User: The target is the molecular chaperone Hsp90 from Kocuria, possibly one domain of it.

Target sequence: MITGTLESIDGAENIVLTRDVPAPIDEVWDAFTVSGRLALWFGTWSGDPASGEVEVSMAFEEEAGSEPYVIVACDKPRHLRVHNLHEDPAQIWTVDVQFSETEGGTHVKFAMPLPPGMEVKYVGAGWEYYLDRMVETVETGQISTKEWPPYEALMAEYESELG

Starting minibinder: SAEEEIRALVRELFERLRAHRKDREAQRAIYDEFVERFAPFRDRLDLIKRAMDEAILELASSPLAFLVYMYAGISIIQRLRAQ

Computed backbone of the complex, before any changes:
């Protein structure tokens, strides 16, 4: 079952995915922002965040290299917004993550603007996979064991539900 | 046919971008080259988009690969529209 929906934010269409994580907000924040914690499910980063830029390397994608990212917002523990640094505006992607406390832990709202022509099913299925990996690593403290192929089926579900 | 030529161009584009995935300068040159090679087909952006979607499903083996190829396709189409 998909968690993603389409939402217009500041005049741009976004895919928005949510998770309820049974952990304190600071632990969920660390899963996104501490390089050793991020490495359990997504990749690593290096450099000096105070400069406004970091280098991000995807750990689980053979086709990925490292890429500079701009830190737009880093308001611990509630709001992280980053985008890659690229001279071609059509190749800039933005990730906005908002965290809030709940009775059972932390609610995560993950938003990504979709440029014209982007097929939601590819973006949606990919983030369902990585966000499930994130939750697993917060709960276990260990590298995620979830694999991509089972998540390919979510592309059809995204196409059916959101188009 | 134009459709067959477009499919071949898209496959070549994605394979070359993958081969140079860690070389931003080479990728920039590849984008410039392919905008020119797609230019004869700019009145059929629908065929280019369709061929890109087909190639993505064939060639992408990971979540990031889908994003990389989708953004590459959008970049090419936007540059063709701007000409």
């Amino acid at each position: 079952m998909i968690t993603g929906t389409l939402e217009s934010i500041d005049g741009a269409e976004n895919i928005v995915l949510t998770r309820d994580v049974p952990a304190p907000i600071d632990e969920v924040w660390d899963a996104f922002t501490v390089s050793g914690r991020l490495a359990l499910w997504f990749g690593t980063w290096s450099g000096d965040p105070a400069s406004g830029e970091v280098e991000v390397s995807m750990a689980f994608e053979e086709e990925a290299g490292s890429e500079p990212y701009v830190i737009v917002a880093c308001d611990k523990p509630r709001h992280l917004r980053v985008h890659n640094l690229h001279e071609d505006p059509a190749q800039i992607w933005t990730v906005d993550v908002q965290f809030s406390e709940t009775e059972g832990g932390t609610h995560v709202k993950f938003a990504m603007p979709l440029p014209p022509g982007m097929e939601v099913k590819y973006v949606g299925a990919g983030w369902e996979y990585y966000l499930d990996r994130m939750v697993e690593t917060v709960e276990t403290g260990q590298i995620s064991t979830k694999e991509w192929p089972p998540y390919e089926a979510l592309m059809a579900e995204y196409e059916s539900e959101l188009g | 046919s134009a459709e067959e030529e477009i499919r071949a161009l898209v496959r070549e584009l994605f394979e070359r971008l993958r081969a140079h995935r860690k070389d931003r300068e080479a990728q920039r040159a590849i984008y410039d080259e392919f905008v020119e090679r797609f230019a004869p087909f700019r009145d059929r952006l629908d065929l280019i988009k369709r061929a890109m979607d087909e190639a993505i499903l064939e060639l992408a083996s990971s979540p990031l690969a889908f994003l990389v190829y989708m953004y590459a396709g959008i970049s090419i189409i936007q540059r063709l529209r701007a000409q």

Reply: All structures and outcomes here are computed, not measured, with each effect inferred by comparing modelled interfaces.

User: What does R18N+L57Q+P63W do to the binder? R18 touches target E63, L57 meets Y122, and loop residue P63 lies against G126, Y129, Y130 and W148.

Reply: The variant ranks lower and is dropped. W63 reaches target M58 and W127 but leaves Y129, while N18 and Q57 make little contact. Those losses may outweigh the tryptophan's added surface.

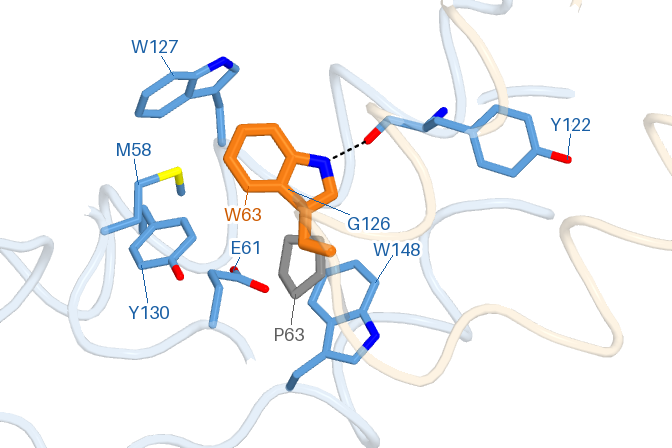
P63W near target M58, W127, Y130 and W148, with the old side chain gray, the new orange and target residues blue. These views use one predicted model apiece and draw its polar contacts as dashes; the text goes by what most predictions agree on, which may be fewer bonds.

User: And V68Y+M70Q, in helix 4? V68 grazes target W93, and M70 rests against M118, E119 and Y122.

Reply: This pair is predicted to be advantageous and becomes the parent sequence. Y68 still only grazes W93. Q70 keeps methionine's neighbors and hydrogen-bonds to the target's E119 backbone, a plausible source of the gain.

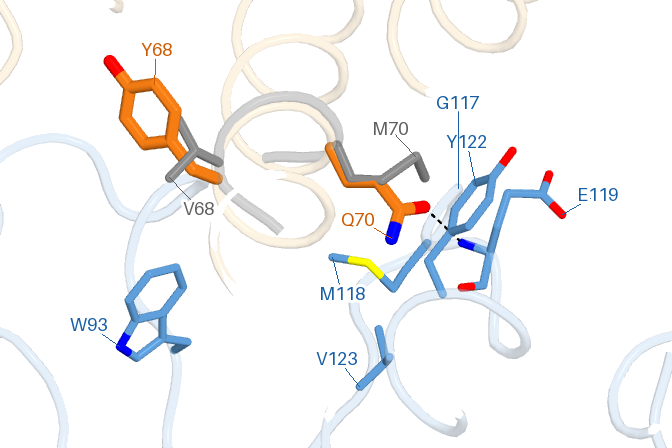
V68Y+M70Q with target W93, M118, E119 and Y122.

User: What about Y71L? That helix 4 tyrosine touches target Q91, W93, M112, P115 and M118.

Reply: It ranks higher and is carried forward. L71 retains Q91, W93 and M118, while binder L67 gains target V123 and Y68 hydrogen-bonds to target E67 and Y69. The smaller side chain probably lets the helix settle better.

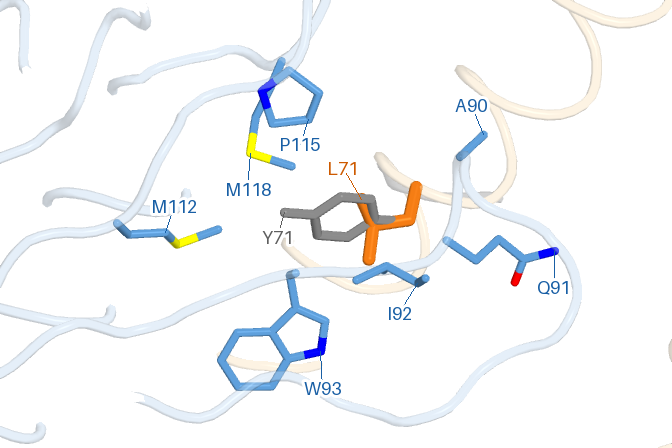
Y71L with target Q91, W93, M112 and M118.

User: How does S62G+P63S+Q78R fare? S62 hydrogen-bonds to target E61, P63 sits by Y129 and Y130, and Q78 brushes A90.

Reply: The prediction is that it is damaging. R78 forms a salt bridge with target D88, but G62 loses the hydrogen bond and S63 leaves both tyrosines. Glycine and serine may also loosen the loop.

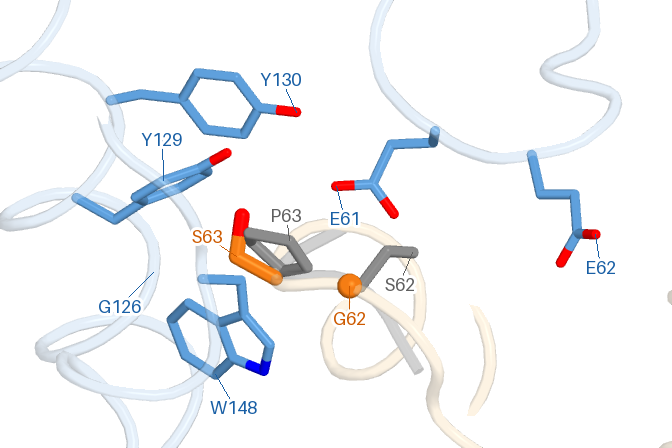
S62G+P63S with target E61, Y129, Y130 and W148.

User: Next is S61L+L67Y. S61 skims target W148, and L67, in helix 4, nestles against W93, M112, M118 and V123.

Reply: This ranks far lower. Both positions keep their neighbors, but binder L64 loses target F42, and Y68 loses hydrogen bonds to target Y69 and W93. A bulky, polar-tipped ring may fit this hydrophobic patch poorly.

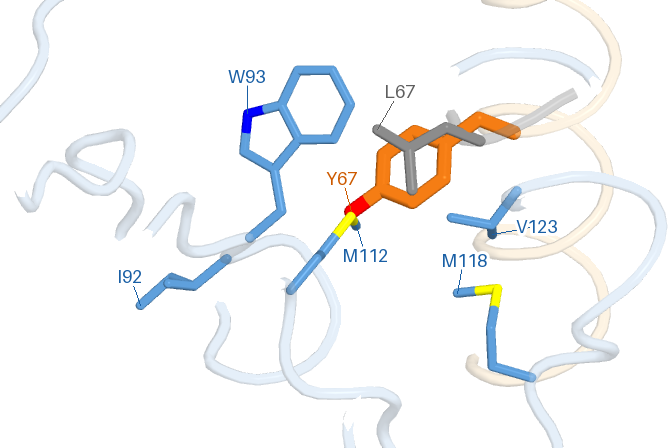
L67Y with target W93, M112, M118 and V123.

User: And S62Q+L67F, changing the serine bonded to target E61 and that same leucine?

Reply: It ranks lower than the parent sequence. Q62 bonds to the target's F60 backbone instead. F67 keeps leucine's partners, yet binder L64 again loses F42, suggesting that a ring at 67 displaces the nearby loop.

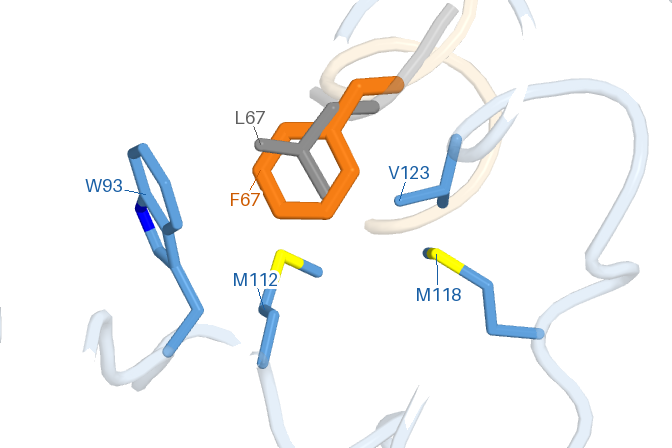
L67F with target W93, M112, M118 and V123.

User: What of R18K+P63I+L71P? R18 touches target E63, P63 the aromatic patch including Y129, and L71 meets Q91, W93 and M118.

Reply: It is predicted to be severely damaging. Although K18 forms a salt bridge with target E63, I63 loses Y129 and P71 keeps only Q91. Proline lacks a backbone NH and probably distorts helix 4.

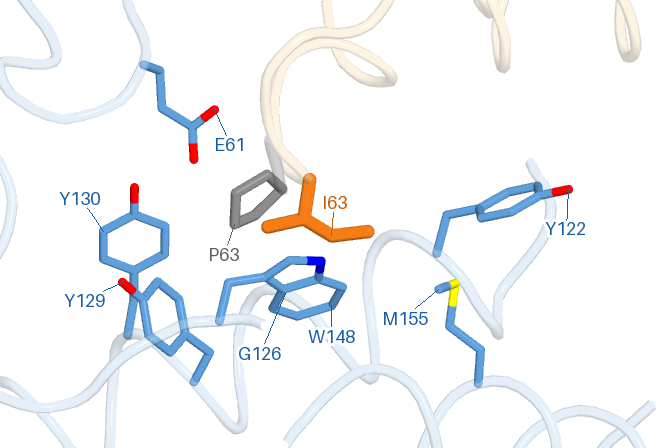
P63I with target G126, Y129, Y130 and W148.

User: Suppose Q70M+L71Y restores the starting residues. Q70 bonds to the target's E119 backbone, and L71 lies against W93 and M118.

Reply: The variant ranks much lower. Y71 regains target M112 and P115, but the bond to E119 disappears, as do binder Y68's hydrogen bonds. Y68 apparently depends on suitable neighbors along its helix.

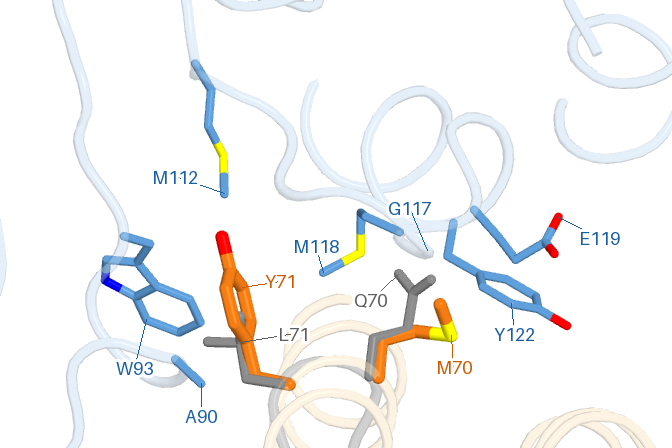
Q70M+L71Y with target W93, M112, M118 and E119.

User: How about L67D+S75P? L67 occupies the target's W93 patch, and S75 hydrogen-bonds to D88 and touches Q91.

Reply: These swaps are predicted to be very damaging. D67 bonds to the target's V123 backbone but loses M112, and P75 gives up the D88 bond. A charge among hydrophobic groups and a proline within a helix are both likely costs.

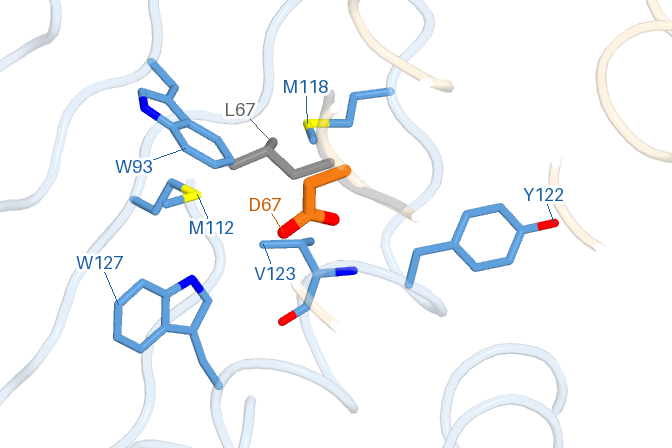
L67D with target W93, M112, M118 and V123.

User: And I56F+P63L+L71V? I56, in helix 3, touches target Y122, P63 meets Y129 and W148, and L71 reaches M118.

Reply: This one falls far lower in rank. F56 keeps Y122, but L63 trades Y129 and W148 for W127, and V71 loses M118. Valine may be too short, and leucine may suit the loop less than proline.

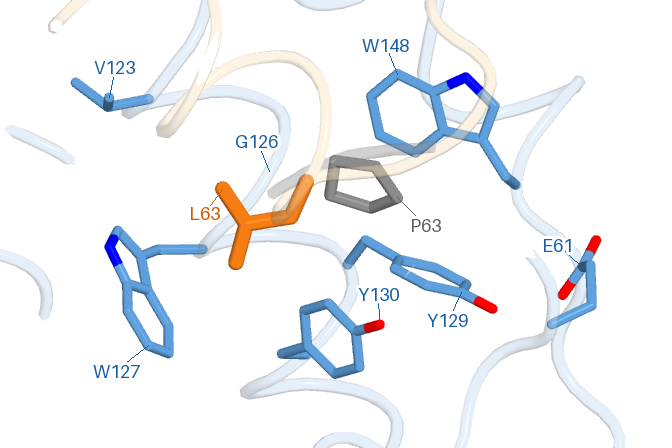
P63L with target W127, Y129, Y130 and W148.

User: What happens with K49E+A65V? K49 forms a salt bridge with target E119, and A65 lightly touches E61.

Reply: The pair is predicted to be tolerated, ranking about level, so the parent sequence stays. E49 loses contact, while V65 touches target E63 and bonds to E61 through its backbone. The salt bridge seems dispensable, or else offset.

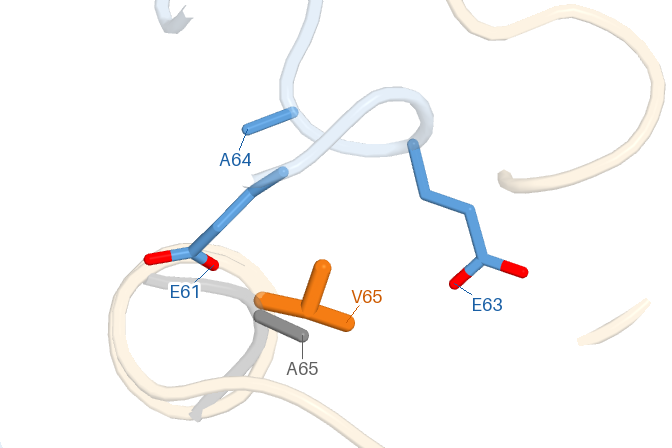
A65V with target E61, E63 and A64.

User: Consider I56V+L57I+L64N. I56 and L57 flank target Y122, while L64 touches F42, M58 and E61.

Reply: The ranking is essentially unchanged, and the swaps are not kept. V56 holds Y122 and I57 drifts off. N64 loses F42 but preserves the backbone hydrogen bond to target E61, which may matter more than the side chain.

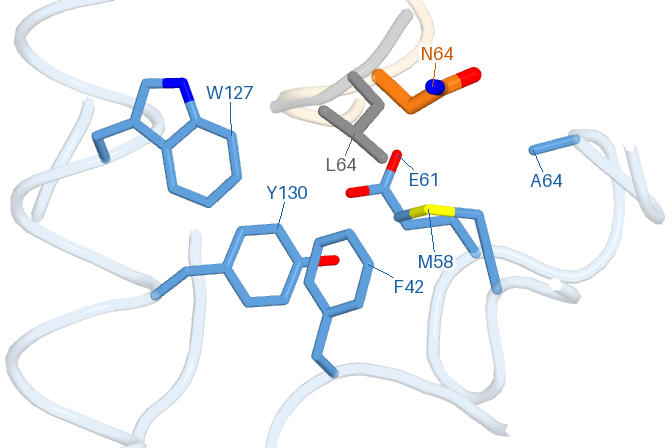
L64N with target F42, M58 and E61.

User: And R21H+K49V+P63Q? R21 grazes target E63, K49 pairs with E119, and P63 lies against G126 and the aromatic patch.

Reply: It ranks lower. H21 makes only glancing contact, V49 loses the salt bridge, and Q63 keeps the aromatic neighbors but leaves G126. Since losing that bridge was tolerated earlier, replacing proline is a likelier cost.

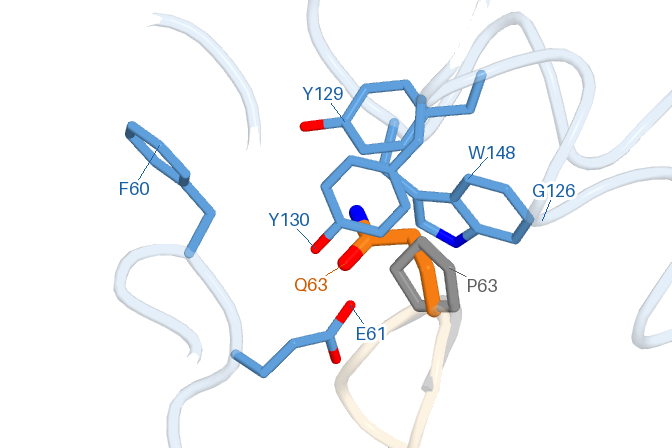
P63Q with target G126, Y129, Y130 and W148.

User: What does K22D+I56S+A65G do? Loop residue K22 has no lasting contact, I56 touches target Y122, and A65 brushes E61.

Reply: It is predicted to be advantageous and becomes the parent sequence. D22 hydrogen-bonds to the target's S66 backbone, and G65's backbone bonds to E61. S56 leaves Y122, which now bonds to binder D53. The new polar contacts may outweigh lost packing, though no swap is isolated.

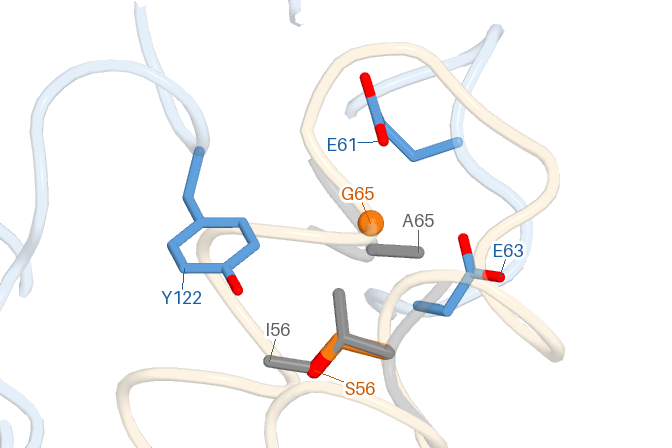
I56S+A65G with target E61, E63 and Y122.

User: And P63F+L64M+Q70Y? P63 meets target Y129, Y130 and W148, L64 touches F42, E61, W127 and Y130, and Q70 lies against M118 and Y122.

Reply: It ranks far lower and is dropped. F63 adds target V123, G126 and W127, M64 reaches M58 and W93, and Y70 bonds to G117 and E119. These gains do not explain the result, though binder S62's lost contacts with target E61 and E62 hint at a crowded loop.

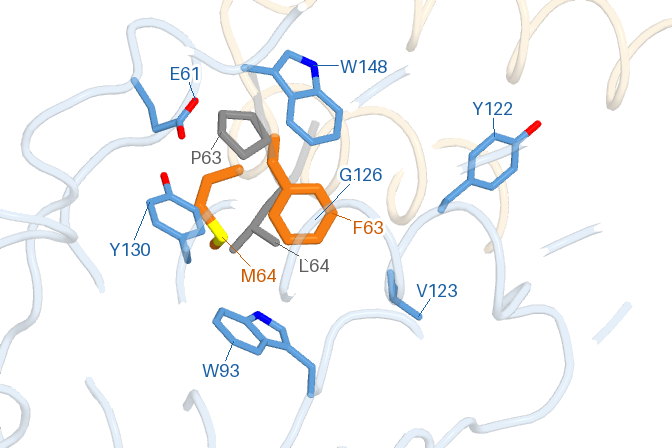
P63F+L64M with target E61, W93, Y130 and W148.

User: Which design is best overall?

Reply: The one carrying K22D+I56S+A65G+V68Y+M70Q+Y71L. It ranks far higher than the start, with a confidently predicted interface.

Final sequence: SAEEEIRALVRELFERLRAHRDDREAQRAIYDEFVERFAPFRDRLDLIKRAMDEASLELASSPLGFLYYQLAGISIIQRLRAQ

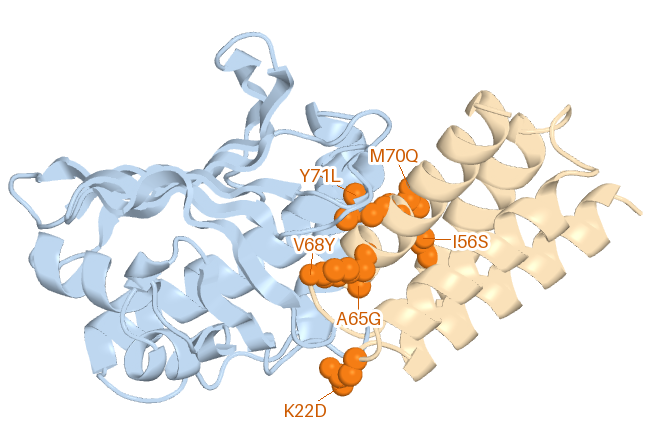
The final complex, with the target pale blue, the binder pale orange and changed side chains as orange spheres.

User: What does this target want from a binder?

Reply: The predictions favor an interface carried by helix 4 and the loop before it. Leucines at binder positions 67 and 71 suit the hydrophobic surface around target W93, M112, M118 and V123, with the clearest evidence at 71. Glutamine at 70 lies against target M118 and Y122, and tyrosine at 68 bonds to target E67, though these arrived together.

In the loop, proline at 63 is favored against target Y129, Y130 and W148. Every variant replacing it ranks lower, although each carries other swaps. Serine at 62 and the backbone at 64 and 65 supply hydrogen bonds to target E61. At the edges, binder D22 and S75 offer polar groups to target S66 and D88, while positions 49, 56 and 57 appear more forgiving.

The predictions argue against rings or a negative charge at 67, tyrosine or a very short side chain at 71, prolines within helix 4, and added bulk at 63 merely to touch more of the target.